# Editing a nanobody against ribonuclease VapC

The target is ribonuclease VapC from Actinomycetota.

Target sequence: MNDYVIDASALVLALAGKTKAADRLRARLPGMRRHAPHLIDAEVGNVLRRHELAGLISTREAETAVRVASLLIDDRYPHVGILARRAWTLRHAMTFYDALYVALASNLDIPLLTGDARLSRAPGLICQAELV

Starting nanobody, numbered sequentially rather than by an antibody scheme: EVQLVESGGGLVQPGGSLRLSCAASGFTESMYIFGWFRQAPGQEREFVAAIAWNKGRTDYSDSAEGRFTISRDNAKNTVYLQMNSLKPEDTGVYFCARYDFLGLLGEYDVWGQGTQVTVSS

Every structure here is predicted, and each effect on binding is computed from the modelled interface rather than measured.

## Step 1

What do T58->V in the binder's CDR2 and L102->Y in its CDR3 do to the starting design? Predicted binding is about unchanged, so the start remains the parent, the best design so far.

Threonine and valine at 58 both just graze target L71. Binder L102 rests against target R26 and P30, whereas tyrosine gives up P30 and hydrogen-bonds to the R26 backbone. Binder F101 gains target R26 and binder L105 gains target A65, but binder E107 nears the similarly charged target E61. These changes may cancel.

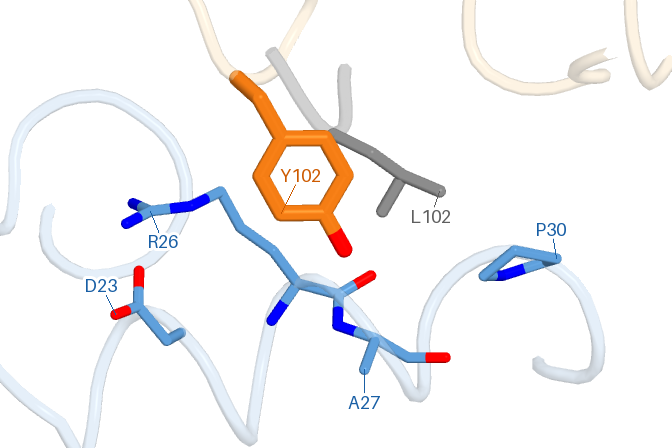
L102->Y near target R26 and P30, with the old side chain gray, the new one orange and target residues blue. Here and below, any dashes link polar atoms that lie close in one sampled model; the text follows the consensus of the predictions, so the two can differ.

## Step 2

How does the binder fare with Y99->D and L102->W, both in CDR3? It comes out far behind in the prediction.

In the parent, Y99 lies against target T64 and V68, and L102 against target R26 and P30. The variant cannot be placed reliably, so its contacts are unknown. A charge beside a valine could be costly, as could the bulk of tryptophan.

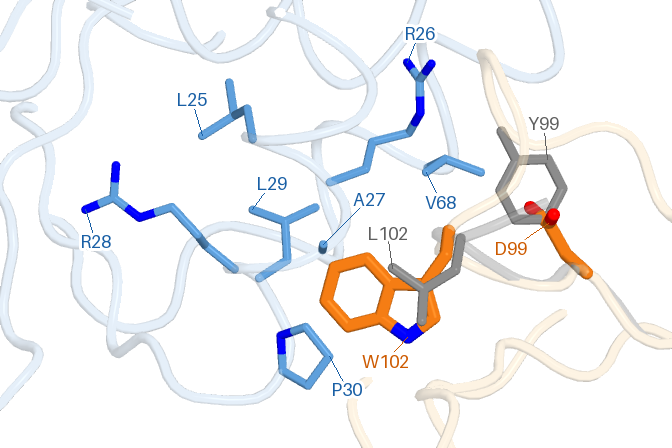
L102->W and Y99->D laid onto the parent's pose, near target R26, P30 and V68.

## Step 3

What about two aromatic edits, R57->W in CDR2 and G106->F in CDR3? The result is a poorer predicted binder.

The parent's R57 lies along target L71 and D74 and hydrogen-bonds to the backbone of I73 and D74. Binder G106 only skims target E61 and T64. No dependable pose emerges for the variant, so lost hydrogen bonds and crowding are only possible explanations.

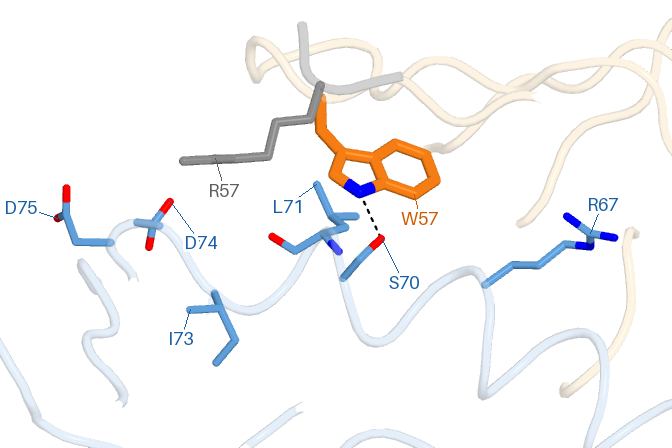
R57->W beside target L71, I73 and D74.

## Step 4

What happens with R57->K, together with Y108->T in CDR3? The modelled interface deteriorates.

Lysine keeps the positive charge near target D74 but lacks arginine's flat, branched set of hydrogen-bond donors. Binder Y108 has only a glancing contact with target T64. The variant's placement is uncertain, and neither edit can be singled out.

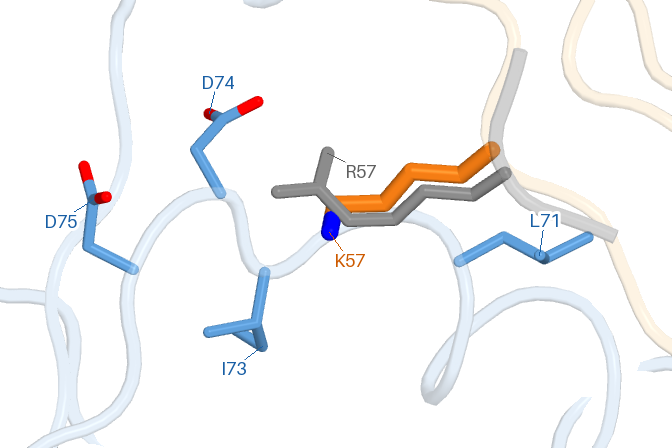
R57->K near target L71, I73 and D74.

## Step 5

Where do R57->N and Y99->L leave the design? It comes out about level in the prediction, and the parent stays.

Binder N57 still touches target L71, and hydrogen-bonds to its backbone and to target D74. Binder L99 hardly reaches target T64 and V68, which tyrosine covers. A neutral hydrogen-bonding residue can apparently serve at 57, at least in this pairing.

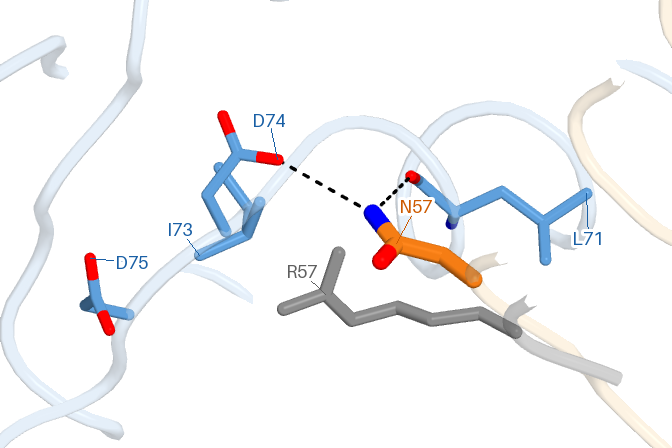
R57->N alongside target L71 and D74.

## Step 6

What if R57->K comes with D59->R, also in CDR2? This pair makes a poorer predicted binder.

The parent's D59 forms a salt bridge with target R67. Arginine would put like charges together there, while lysine may disturb the backbone hydrogen bonds of binder R57. Both ideas are inferences, since the variant has no trustworthy pose.

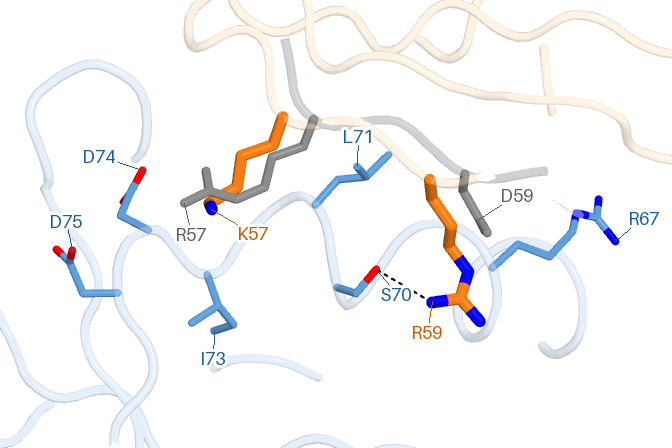
R57->K and D59->R near target R67, L71 and D74.

## Step 7

How do D59->Y and the CDR3 edit G103->E compare with the parent? The modelled interface improves, and both edits pass into a new parent.

Binder position 59 trades its salt bridge for packing against target R67, S70 and L71. An aromatic ring can lie along both arginine and leucine, which may suit this helix better than a single charge pair. Position 103 has no consistent target contact before or after, so tyrosine is the likelier contributor, though the step does not isolate it.

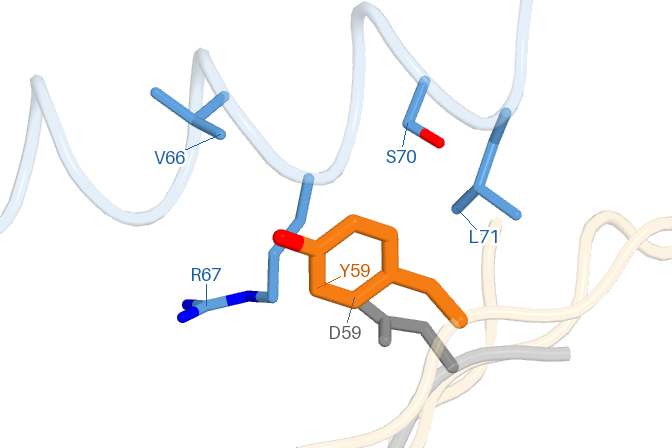
D59->Y beside target R67, S70 and L71.

## Step 8

What do R57->W and L102->D do to this parent? They make it a far poorer predicted binder.

Here binder R57 touches target L71 and I73 and hydrogen-bonds to the I73 backbone, although it sits near the positive target R76. Binder L102 rests on target P30. The variant's pose is unresolved, but tryptophan may fit the backbone site badly, and aspartate is an unlikely partner for a nonpolar proline ring.

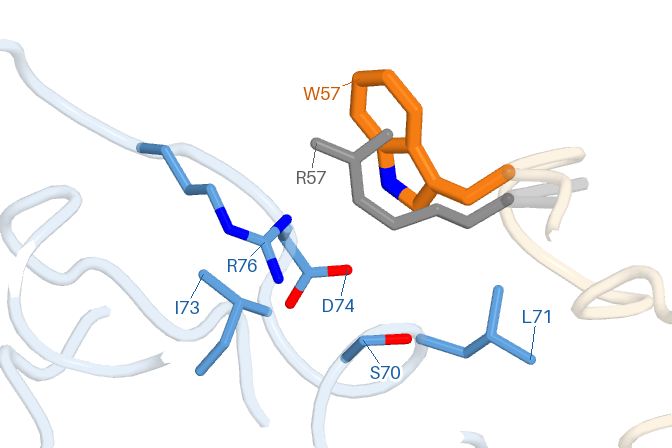
R57->W near target L71, I73 and R76.

## Step 9

What follows from K55->H in CDR2 and F101->N in CDR3? The variant comes out behind in the prediction.

Binder K55 makes a salt bridge with target D74 and a hydrogen bond to the target M32 backbone. Histidine touches D74 without the bridge and bonds to the target L71 backbone instead. Binder F101 nestles among target A14, L15, L29, V68 and L72, while asparagine finds no lasting contact.

Elsewhere, binder R57 loses its bond to target I73, and binder E103 approaches the negative target D23. New contacts from binder N54 to target D74 and binder L102 to target L29 apparently do not compensate.

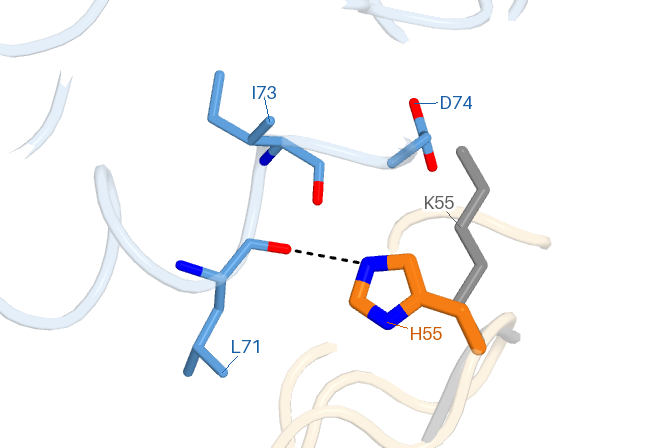
K55->H near target L71 and D74, with the parent laid onto the new pose.

## Step 10

How does A50->F in CDR2 combine with L105->V in CDR3? The modelled interface deteriorates.

Binder A50 scarcely meets target L71, whereas phenylalanine presses against both R67 and L71. Meanwhile binder Y59 loses its contact with L71, suggesting that the rings compete for one surface. Leucine and valine at 105 both touch target A16, though the shorter side chain could also matter.

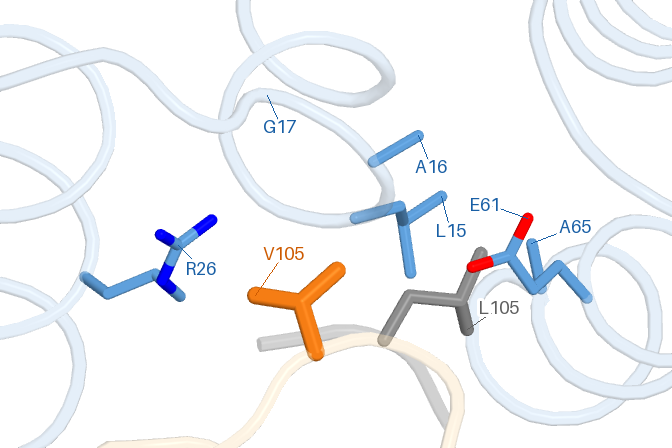
L105->V near target L15, A16 and A65.

## Step 11

What is the effect of I33->M in CDR1 with R57->H? The design falls far behind in the prediction.

The parent's I33 sits against target V68 and L71, and its R57 bonds to the target I73 backbone. Methionine is more flexible than isoleucine and histidine shorter than arginine, but without a credible pose the contacts cannot identify the cause.

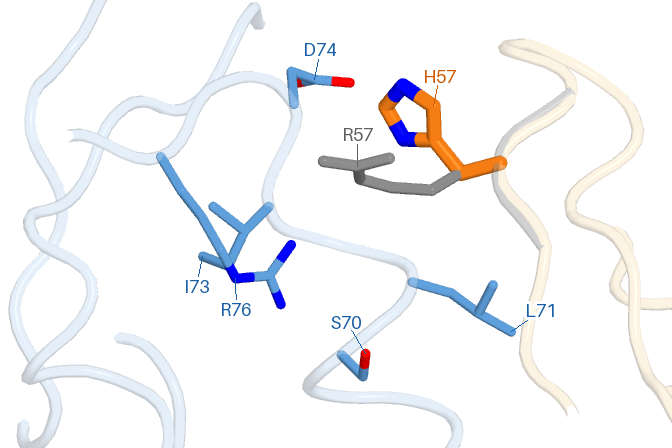
R57->H laid onto the parent's pose, near target L71, I73 and D74.

## Step 12

And the neighbouring edits T58->D and Y59->R? The modelled interface deteriorates sharply.

Binder T58 only brushes target L71, while Y59 covers target R67, S70 and L71. The variant cannot be positioned with confidence. As in step 6, repulsion from target R67 is plausible, although the new aspartate may contribute.

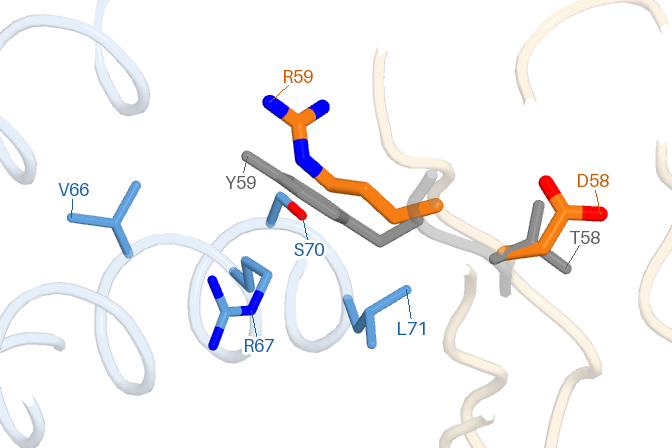
Y59->R and T58->D near target R67, S70 and L71.

## Step 13

What does the single CDR3 edit L104->P do? It gives a better predicted binder, which becomes the parent.

Leucine touches target K18, whereas proline lies against target R26. Next door, binder L105 gains a backbone-to-backbone hydrogen bond with target L15. Proline restricts the backbone and may favor a loop shape that allows this bond. The gain belongs to this edit alone, and comes even though binder F101 loses target A14, L15 and L29.

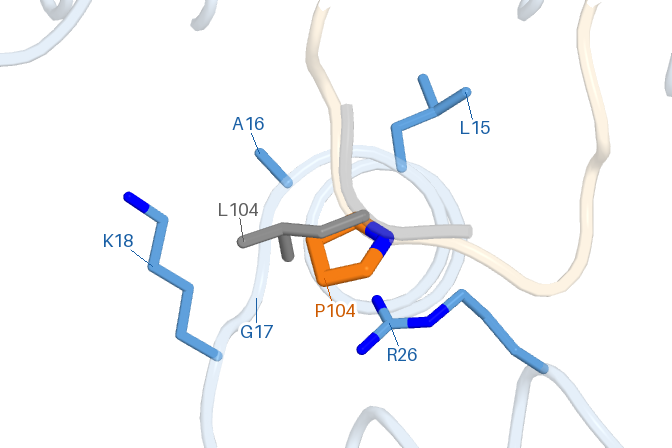
L104->P near target L15, K18 and R26.

## Step 14

Where do F101->V and Y108->T take the design? It comes out far ahead in the prediction, and both edits are carried forward.

Binder F101 touches target V68 and L72, and valine keeps only L72. Position 108 loses its faint contact with target T64. The gains appear elsewhere: binder framework residue F37 meets target R67, binder L105 reaches target T64, and binder R57 forms a salt bridge with target D74 while leaving the positive R76. Smaller side chains may let the binder settle more favorably, but neither edit can take sole credit.

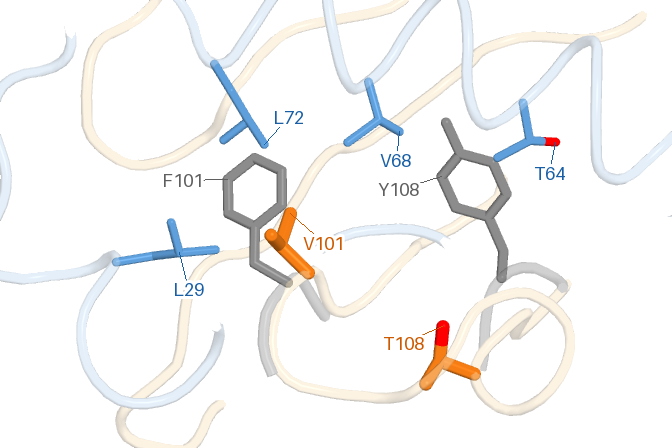
F101->V and Y108->T near target T64, V68 and L72.

## Step 15

What comes of M31->F in CDR1 and G106->P? The variant is a poorer predicted binder.

Phenylalanine keeps methionine's contacts with target L29 and P30 and adds L72. Proline rests against target E61, which glycine only skims. However, binder R57 loses its salt bridge with target D74 and again approaches target R76, which may outweigh the added packing.

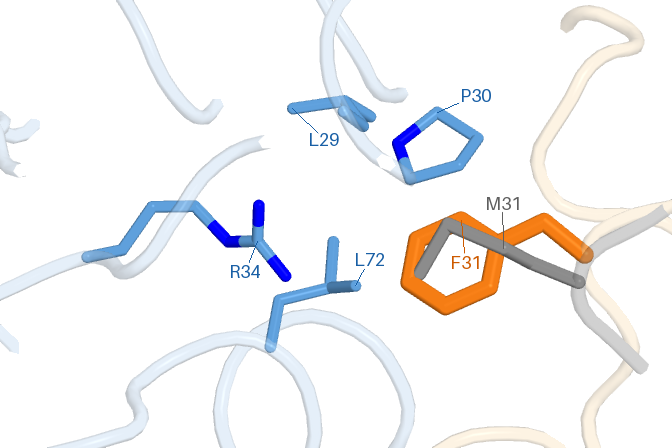
M31->F beside target L29, P30 and L72.

## Step 16

What if M31->F is paired with Y59->D instead? The modelled interface deteriorates.

Binder F31 again adds target L72. The restored aspartate only grazes target R67 and L71, giving up tyrosine's packing without recovering the starting salt bridge. That fits step 7, although F31 appears in both this setback and the previous one and may share the blame.

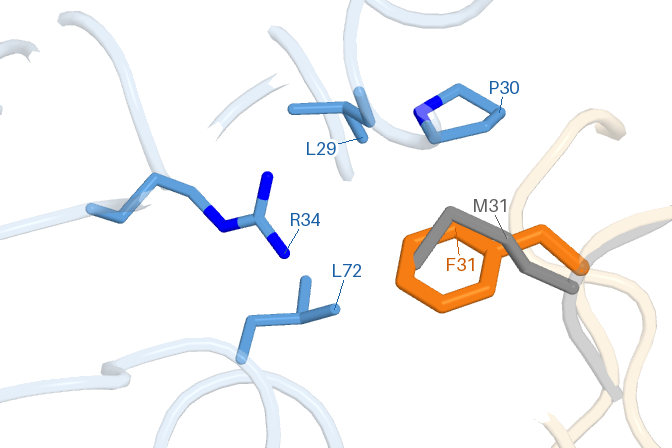
M31->F with target L29, P30, R34 and L72.

## Step 17

How do I33->M and Y59->E fare together? They yield a far poorer predicted binder.

Methionine retains isoleucine's contacts with target V68 and L71 and adds L72. Glutamate hardly engages target R67, S70 and L71, despite a charge that complements R67. Losing the ring probably matters, but I33->M also accompanies a large drop in step 11.

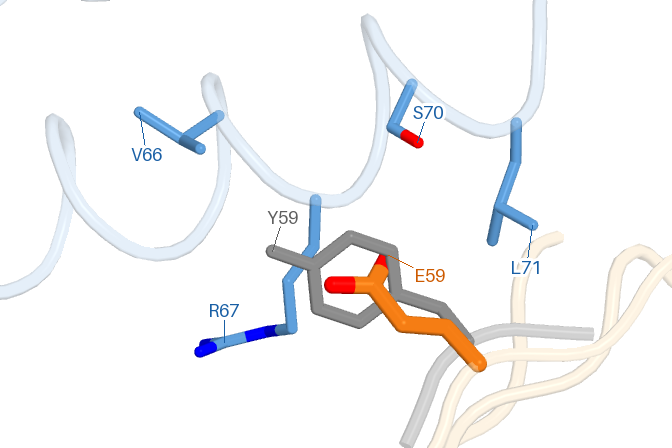
Y59->E beside target R67, S70 and L71.

## Step 18

What about two acidic edits, R57->D and Y59->E? The variant comes out behind in the prediction.

Binder R57 bonds to the target L71 backbone and pairs with target D74, whereas aspartate merely brushes L71. Binder E59 touches target R67 but loses S70 and L71. Binder L102 gains target L29, apparently too little to offset these losses.

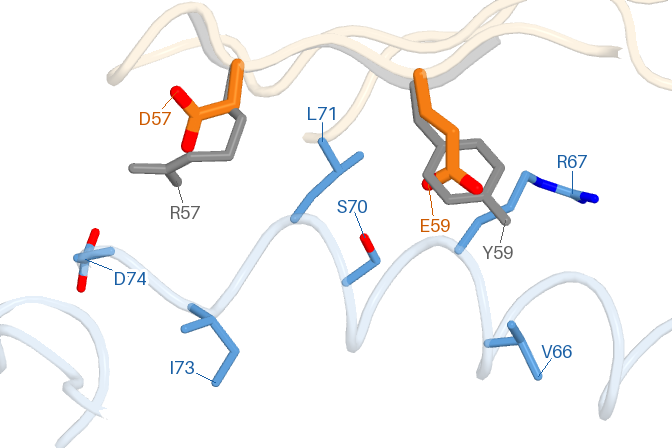
Y59->E and R57->D near target R67, L71 and D74.

## What this target wants from a binder

The best design overall comes from step 14 and is a far better predicted binder than the start, with a confidently modelled interface. It carries D59->Y, F101->V, G103->E, L104->P and Y108->T.

Final sequence: EVQLVESGGGLVQPGGSLRLSCAASGFTESMYIFGWFRQAPGQEREFVAAIAWNKGRTYYSDSAEGRFTISRDNAKNTVYLQMNSLKPEDTGVYFCARYDVLEPLGETDVWGQGTQVTVSS

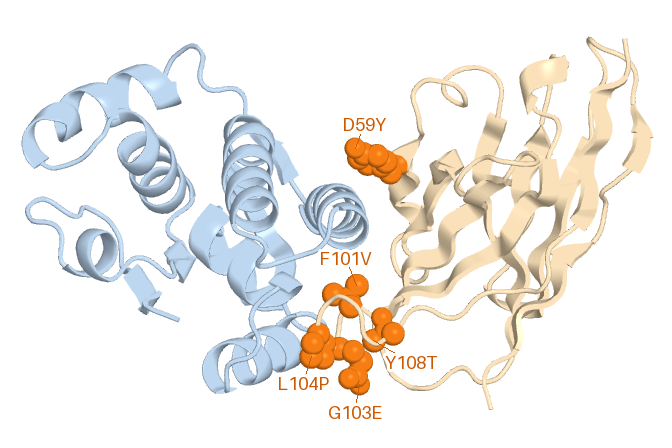
The whole final complex, with the target pale blue, the binder pale orange and side chains that differ from the start as orange spheres.

The predictions favor nonpolar and aromatic packing along the target helix from T64 to L72. Binder Y59 covers target R67, S70 and L71, and framework F37 and F47 also meet R67. Binder I33, Y99 and a compact V101 line the same helix. At target D74, the favored arrangement pairs binder K55 and R57 with the acid, with R57 also bonding to nearby backbone. Asparagine at 57 is tolerated in one pairing.

Beyond that helix, the models favor nonpolar binder M31 and L102 around target P30, and proline at 104 against target R26, with binder L105 bonded to the target L15 backbone. Only the proline edit is tested alone.

Judging from paired edits, the predictions disfavor charged replacements for binder Y59, aspartate at 57, 99 or 102, methionine at 33, and phenylalanine at 31 or 50. Added bulk often brings a local contact while another is lost elsewhere, so an edit is best judged across the whole modelled interface.